The target is the molybdopterin synthase sulfur carrier subunit from Thermodesulfobacteriota.

Target sequence: MGLLFMALKVFLSSTLRKYYPGYESSAGIDFHLEEGTSVAALLRNLKIPQKWVKIVMVDGVNAAFDHPLEGNERVAFFPPVGGG

Starting minibinder sequence: SRRRIIRELKRLLRELLEAFKQIEGFENHEEAVRIIFALGLKEEDDFELFIMIMERLAKSLIKLNPGKDYSEEYERIEEVLREMKRLKEELFSQ

Here is the predicted structure of the unmutated complex.
């Protein structure tokens, strides 16, 4: 009945932080998603344009935008270098 | 100087990558690691994110190879990351 939920934690690098006002780097973003939601869908929920994301790391491992999430991962998004 | 510190951090990145290359499964992550490192040189919070990502990458790769002993490689990675953390403090304090 009272199960402890494990939230997805999202970390934003550099210029991507502007898409989440109040972003705190030490805490990241606690986010809840249905199991199986893709990285691309997560970006849509965060209102981050996918074109501004060069690298996705899921629990430290590079992942594609169609990667399905379980809902308990640490996800980090990185912009292109030099793209501003 | 800032230039000296960045040169030393780049040397440490090469040492870090050499250790990671001994762990099965790392080969396709090198380019991403280099990009994340470059972003980390510009801002302290991105350097801390780089450190966290390297620690998690090492643990994830080792977990994916449970029959293999990567203790020495992990120890070396931790040593290099510790040195990088010290230089991070110098780089971003002034």
């Amino acid at each position: 009945m009272g199960l402890l939920f494990m939230a997805l934690k999202v970390f934003l690098s550099s210029t991507l932080r502007k898409y989440y006002p109040g972003y705190e780097s030490s805490a990241g973003i606690d986010f809840h998603l249905e199991e199986g939601t893709s990285v691309a869908a997560l970006l849509r929920n965060l209102k981050i344009p996918q074109k501004w994301v060069k690298i996705v790391m899921v629990d430290g491992v590079n992942a594609a935008f169609d990667h399905p999430l379980e809902g308990n991962e640490r996800v980090a998004f990185f912009p292109p270098v030099g793209g501003g | 100087s800032r230039r000296r510190i960045i040169r030393e951090l780049k040397r440490l990145l090469r040492e870090l990558l050499e250790a990671f290359k001994q762990i099965e499964g790392f080969e396709n992550h090198e380019e991403a690691v280099r990009i994340i490192f470059a972003l980390g040189l510009k801002e302290e919070d991105d350097f801390e994110l780089f450190i966290m990502i390297m620690e998690r990458l090492a643990k994830s790769l080792i977990k994916l190879n449970p029959g293999k002993d990567y203790s020495e490689e992990y120890e070396r990675i931790e040593e290099v990351l510790r040195e990088m953390k010290r230089l991070k403090e110098e780089l971003f304090s002034q």

Every structure and binding outcome here is a computed prediction, and nothing has been measured.

## Variant 1: L39M

L39, on the binder's second helix, rests against target F78, P79 and V81. Does L39M make a better binder than the starting design?

Prediction: No, a far poorer one. The binder shifts, and M39 lies against target S13 and S14. Binder A32 loses target I55, binder H29 trades target V61 and N62 for M57, and binder N28 gains a hydrogen bond to target N62. Flexible methionine seems unable to hold the hydrophobic patch as branched leucine does, and L39 stays.

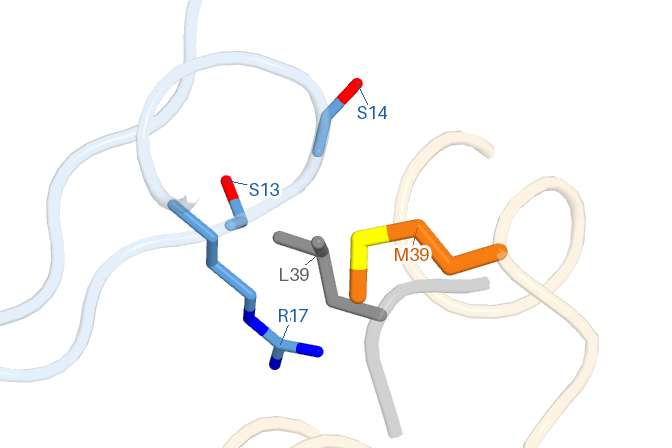
L39M near target S13, S14 and R17, with the old binder laid onto the new pose, the old side chain gray, the new one orange and target residues blue. Each close-up shows one of several predicted models, with close polar atoms joined by dashes; some don't hold up in repeat predictions, and the text doesn't count them.

## Variant 2: D46M

D46, on the binder's third helix, hydrogen-bonds to target S13 and the backbone of S14, and forms a salt bridge with target R17. What is the net effect of D46M on binding?

Prediction: A large net loss. The variant has no reliable placement on the target. Methionine cannot replace the carboxylate's hydrogen bonds or charge, which probably help to position the binder.

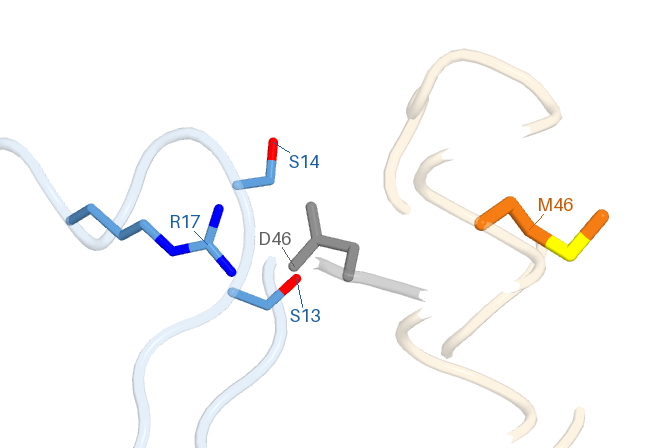
D46M laid onto the earlier design's pose, beside target S13, S14 and R17.

## Variant 3: M52A

Binder M52, on the third helix, touches target F11. What happens to binding if we introduce M52A?

Prediction: Binding stays about where it is. A52 makes no lasting contact, binder L49 exchanges target S13 for A76, and binder D46 no longer nestles against target S14. The methionine appears dispensable, perhaps because binder L49 also covers target F11. The starting design remains the best design so far.

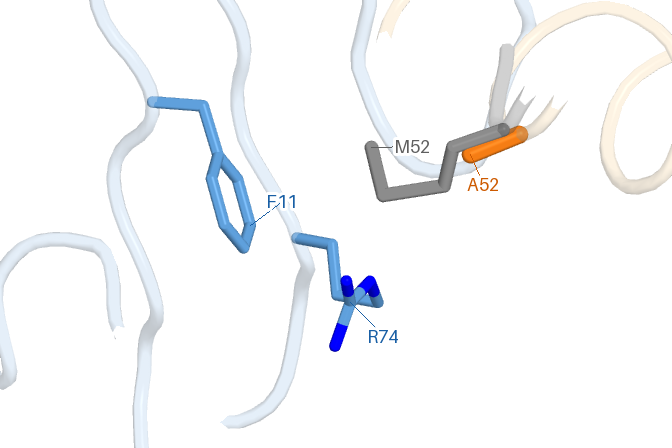
M52A with target F11 and R74.

## Variant 4: L49A

Binder L49, also on the third helix, sits among target F11, S13 and F78. Is the L49A variant a tighter or a looser binder than the best design so far?

Prediction: Much looser. A49 has no steady hold on the target, although binder I35 and A38 pick up target K54 and V81, respectively. Alanine probably leaves a gap where leucine fills the space beside the aromatic rings.

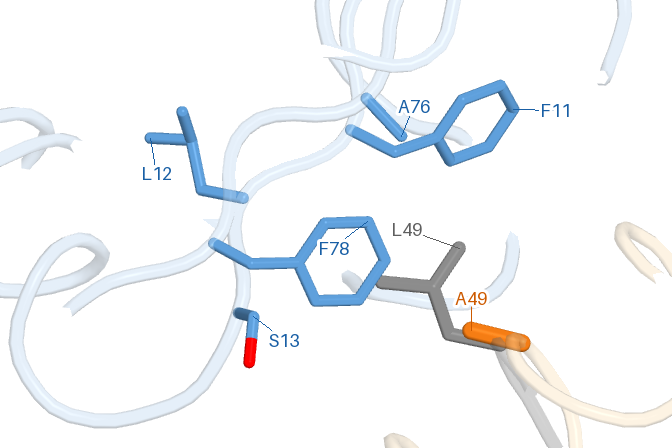
L49A among target F11, L12, S13, A76 and F78.

## Variant 5: L39A

Return to binder L39 and its neighbours on the target, F78, P79 and V81. How does L39A alter recognition of the target?

Prediction: Recognition worsens sharply. A39 only grazes target S14, and binder D46 loses its close fit against target S13 and S14. Both methionine and alanine give up the hydrophobic patch, which suggests that leucine's size and shape matter here.

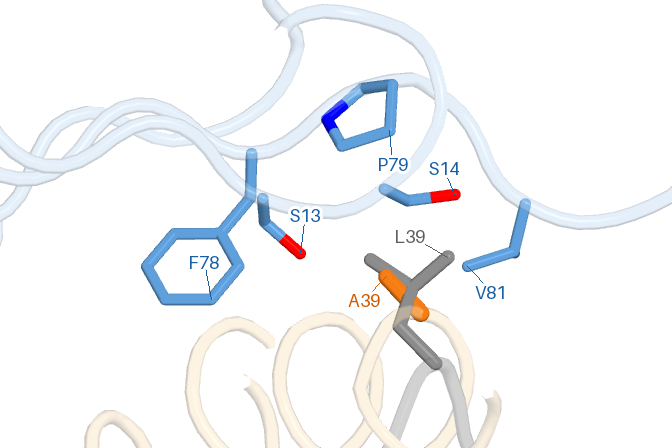
L39A with target S13, S14, F78, P79 and V81.

## Variant 6: I36S

Binder I36, on the second helix, lies against target I55, M57 and F78. Is the I36S version better than the best design so far?

Prediction: No, it is a much poorer binder. S36 reaches only target F78. A small hydroxyl-bearing side chain probably covers too little of this oily surface and is costly to bury.

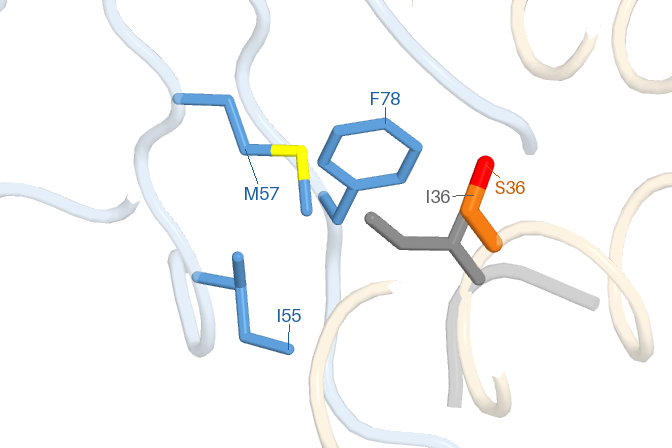
I36S facing target I55, M57 and F78.

## Variant 7: R56K

Binder R56, on the third helix, touches target R74, putting positive charges side by side. What does R56K do to binding overall?

Prediction: Essentially no net effect. K56 no longer rests against target R74, but its charge stays close. Lysine presumably preserves the same electrostatic mismatch, and the mutation is not kept.

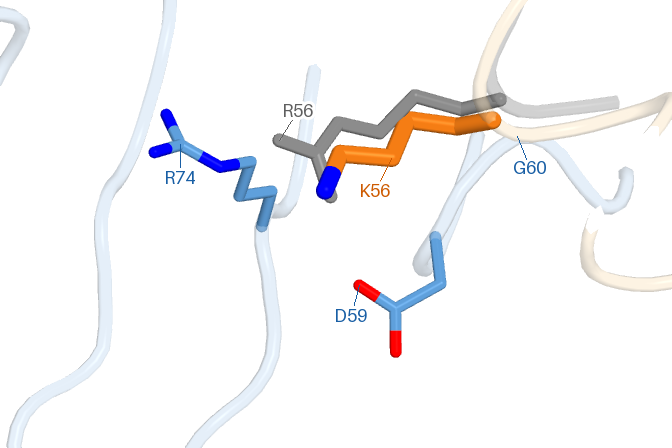
R56K near target D59, G60 and R74.

## Variant 8: I53V

Binder I53, on the third helix, contacts target M57 and G60. Suppose we make I53V: what happens to binding?

Prediction: Binding increases. V53 keeps target M57 and meets F78 in place of G60. Valine is branched like isoleucine but a carbon smaller, and it may settle more comfortably into the hydrophobic face of the target's strands. I53V is carried forward into the best design so far.

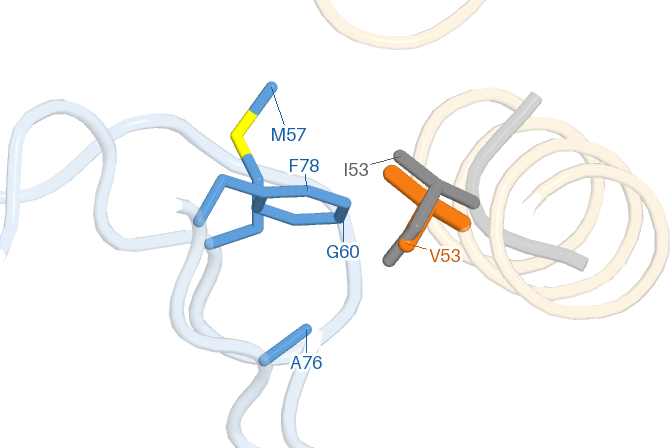
I53V with target M57, G60, A76 and F78.

## Variant 9: D46N

Binder D46 combines hydrogen bonds to target S13 and S14 with a salt bridge to target R17. Does D46N bind more tightly or more loosely than the best design so far?

Prediction: More loosely. N46 hydrogen-bonds to target S13, S14 and R17, including the S14 backbone, but the salt bridge is gone. Since asparagine is nearly the same shape as aspartate, the missing negative charge is the likely cause.

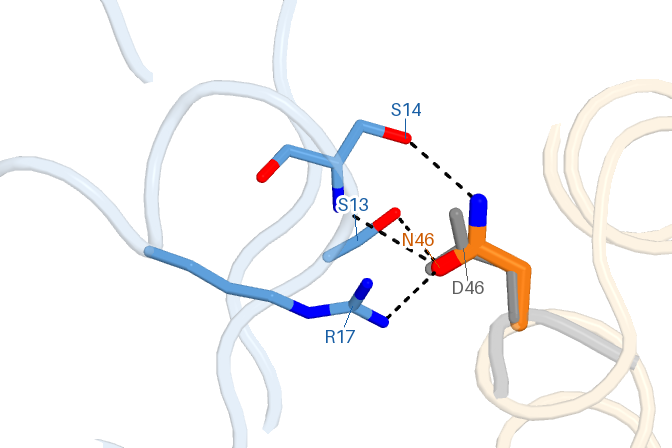
D46N beside target S13, S14 and R17.

## Variant 10: L49N

Binder L49 presents a nonpolar side chain to target F11, S13 and F78. How does L49N change the way the binder recognises its target?

Prediction: Recognition becomes far worse. N49 still touches target F78 and hydrogen-bonds to the backbone of target L12, but it loses F11 and S13. The new bond apparently cannot repay the lost hydrophobic contact and the cost of burying an amide.

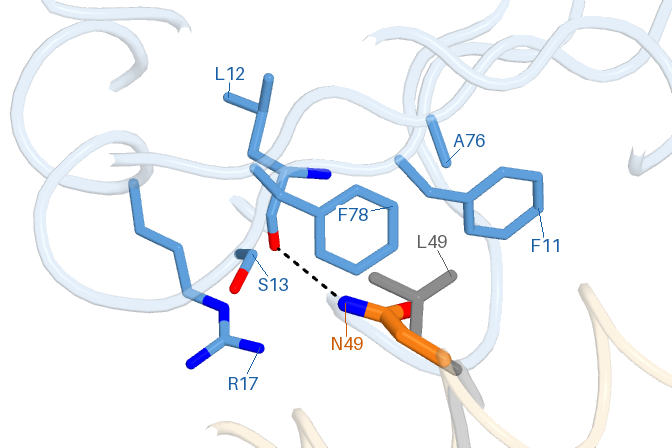
L49N among target F11, L12, S13, R17, A76 and F78.

## Variant 11: L49F

L49F places an aromatic ring where the binder's leucine meets target F11, S13 and F78. Is this a better binder than the best design so far?

Prediction: No, it is far poorer. F49 keeps those partners and adds target L12. Farther away, binder H29 loses its hydrogen bond to the backbone of target N62, and binder L57 loses target V61. The bulkier ring may prop the binder away from that end of the site, so more local contact need not mean a better fit.

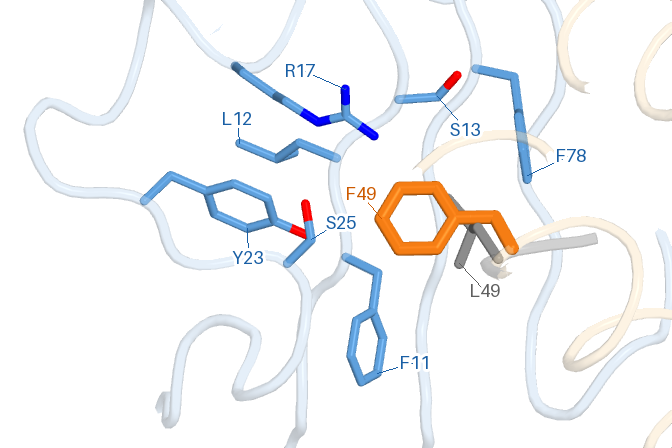
L49F with target F11, L12, S13, R17, Y23, S25 and F78.

## Variant 12: D46Y

Binder D46 occupies the polar site formed by target S13, S14 and R17. On balance, what does D46Y do to binding?

Prediction: It brings a large loss. No dependable bound arrangement emerges. Tyrosine can hydrogen-bond, but it is uncharged, and its ring probably carries the hydroxyl too far out to stand in for aspartate.

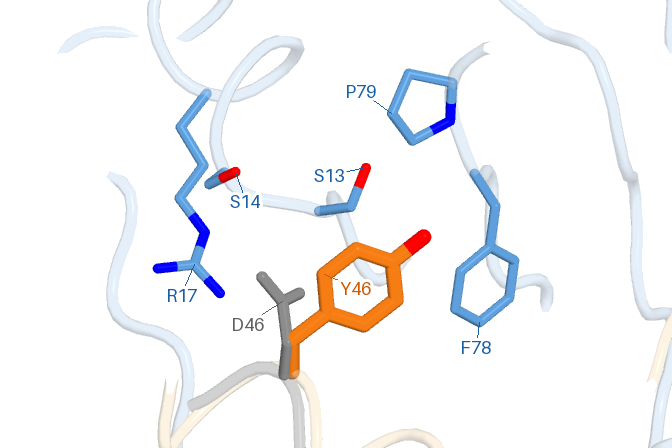
D46Y laid onto the earlier design's pose, with target S13, S14, R17, F78 and P79.

## Variant 13: R56H

In the best design so far, binder R56 touches target D59 as well as the like-charged R74. What happens to binding with R56H?

Prediction: Binding holds roughly steady. H56 touches the same target residues. Histidine is mostly neutral, so simply removing the positive charge seems to offer little, and the mutation is not adopted.

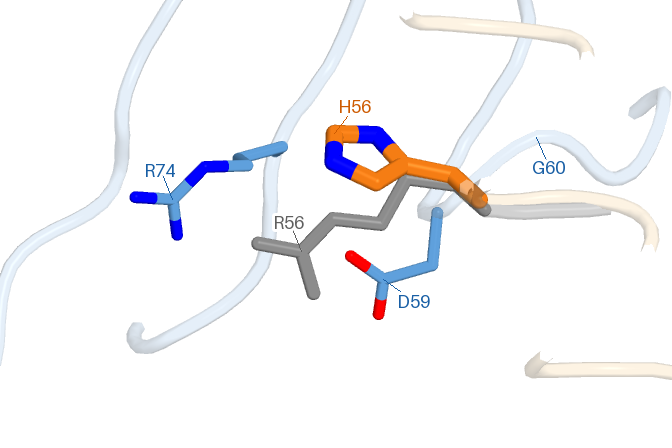
R56H near target D59, G60 and R74.

## Variant 14: L57I

Binder L57, on the third helix, leans on G60 and V61 in a target loop. Is L57I tighter or looser than the best design so far?

Prediction: Neither, as the expected affinity is about the same. I57 contacts target M57 and G60. Binder H29 lets go of target V61 and N62 and hydrogen-bonds to the backbone of target G60. These exchanges may cancel out, and L57 stays.

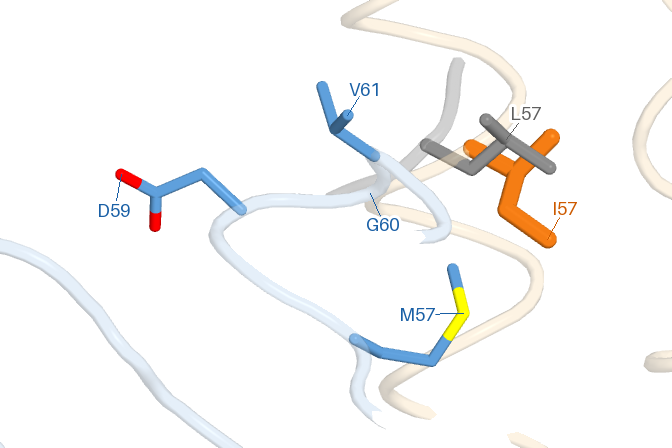
L57I with target M57, D59, G60 and V61.

## Variant 15: R56D

R56D reverses the charge where binder R56 meets target D59 and R74. How does it alter recognition?

Prediction: Recognition improves. D56 forms a salt bridge with target R74, which binder M52 now touches too. D56 also lies against the like-charged target D59, but the attraction appears to outweigh that. Since lysine and histidine change little, the salt bridge is the likely source of the gain. R56D joins I53V in the best design so far.

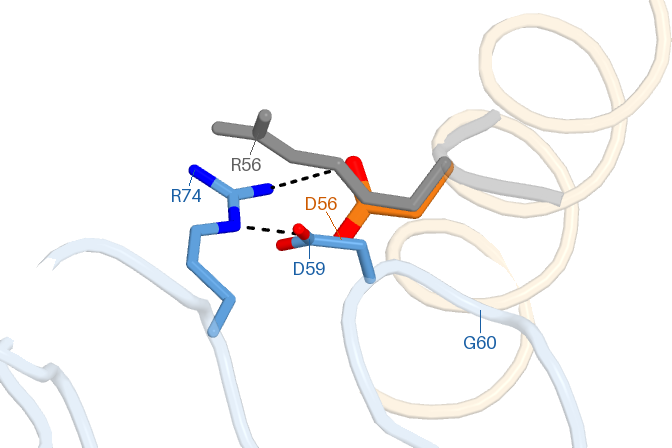
R56D near target D59, G60 and R74.

## Variant 16: I36V

Binder I36 spans target I55, M57 and F78. Does I36V bind better than the best design so far?

Prediction: No, they are about on par. V36 loses target M57 but retains I55 and F78. Set beside serine, this suggests that the position can shrink a little if it stays hydrophobic. I36 is retained.

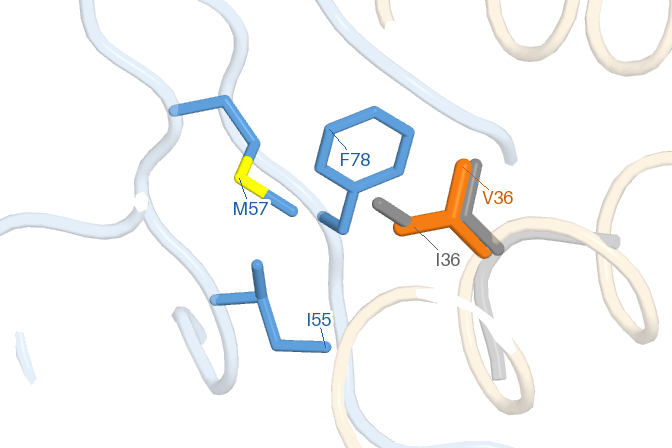
I36V facing target I55, M57 and F78.

## Variant 17: D46L

D46L puts a similarly branched but nonpolar side chain where binder D46 bonds with target S13, S14 and R17. What is the net effect on binding?

Prediction: A large net loss. As with methionine and tyrosine, the binder cannot be placed with any certainty. Shape alone seems a poor substitute for charge and hydrogen bonds.

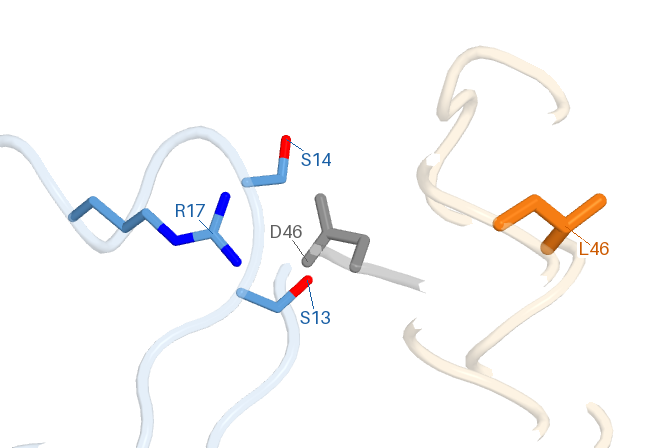
D46L laid onto the earlier design's pose, beside target S13, S14 and R17.

## Variant 18: L57H

Binder L57 lies along target G60 and V61. If we introduce L57H, what happens to binding?

Prediction: Binding stays much the same. H57 touches target G60 and hydrogen-bonds to its backbone, but loses target V61. The polar gain may offset the hydrophobic loss, and the mutation is not kept.

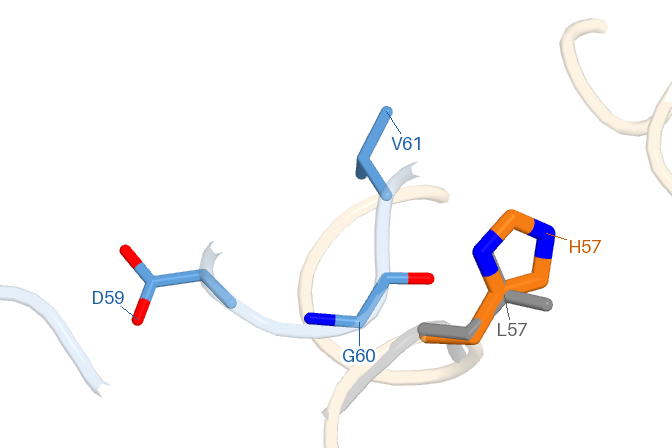
L57H with target D59, G60 and V61.

## What this target wants from a binder

The best design overall is I53V/R56D. It is predicted to bind far better than the starting design, and its interface is modelled with confidence.

Final sequence: SRRRIIRELKRLLRELLEAFKQIEGFENHEEAVRIIFALGLKEEDDFELFIMVMEDLAKSLIKLNPGKDYSEEYERIEEVLREMKRLKEELFSQ

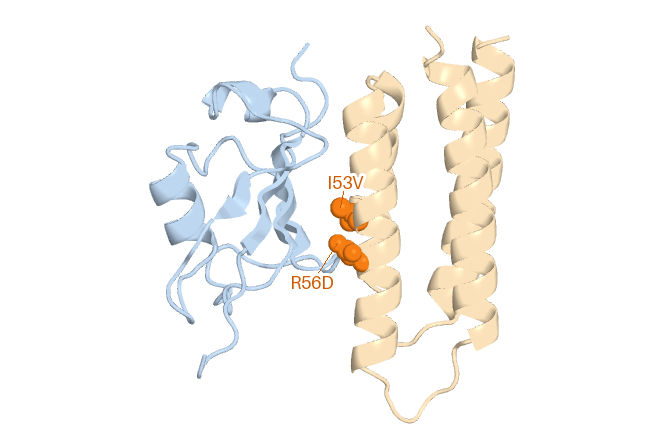
The whole final complex, with the target pale blue, the binder pale orange and the side chains changed by I53V/R56D as orange spheres.

The predictions favor well-fitted aliphatic side chains over the target's hydrophobic face of F11, I55, M57, F78 and V81. Among the residues tried, that means leucine at binder positions 39 and 49, isoleucine or valine at 36, and valine at 53. They disfavor alanine or methionine at 39, serine at 36, and a small, polar or aromatic replacement at 49.

Beside that face, they favor aspartates opposite the target's arginines. Binder D46 pairs with target R17 while hydrogen-bonding to target S13 and S14. Asparagine there weakens predicted binding, and methionine, tyrosine or leucine weakens it greatly. Binder D56 pairs with target R74 and is favored over arginine, lysine or histidine.

Binder positions 52 and 57 look more forgiving, accepting alanine at 52 and isoleucine or histidine at 57. Binder H29, A32, I35, E43, D45 and S60 also contact the target, but no variant tests their preferences. Above all, the predictions favor keeping the hydrophobic centre filled without crowding it, and keeping a negative charge beside each of target R17 and R74.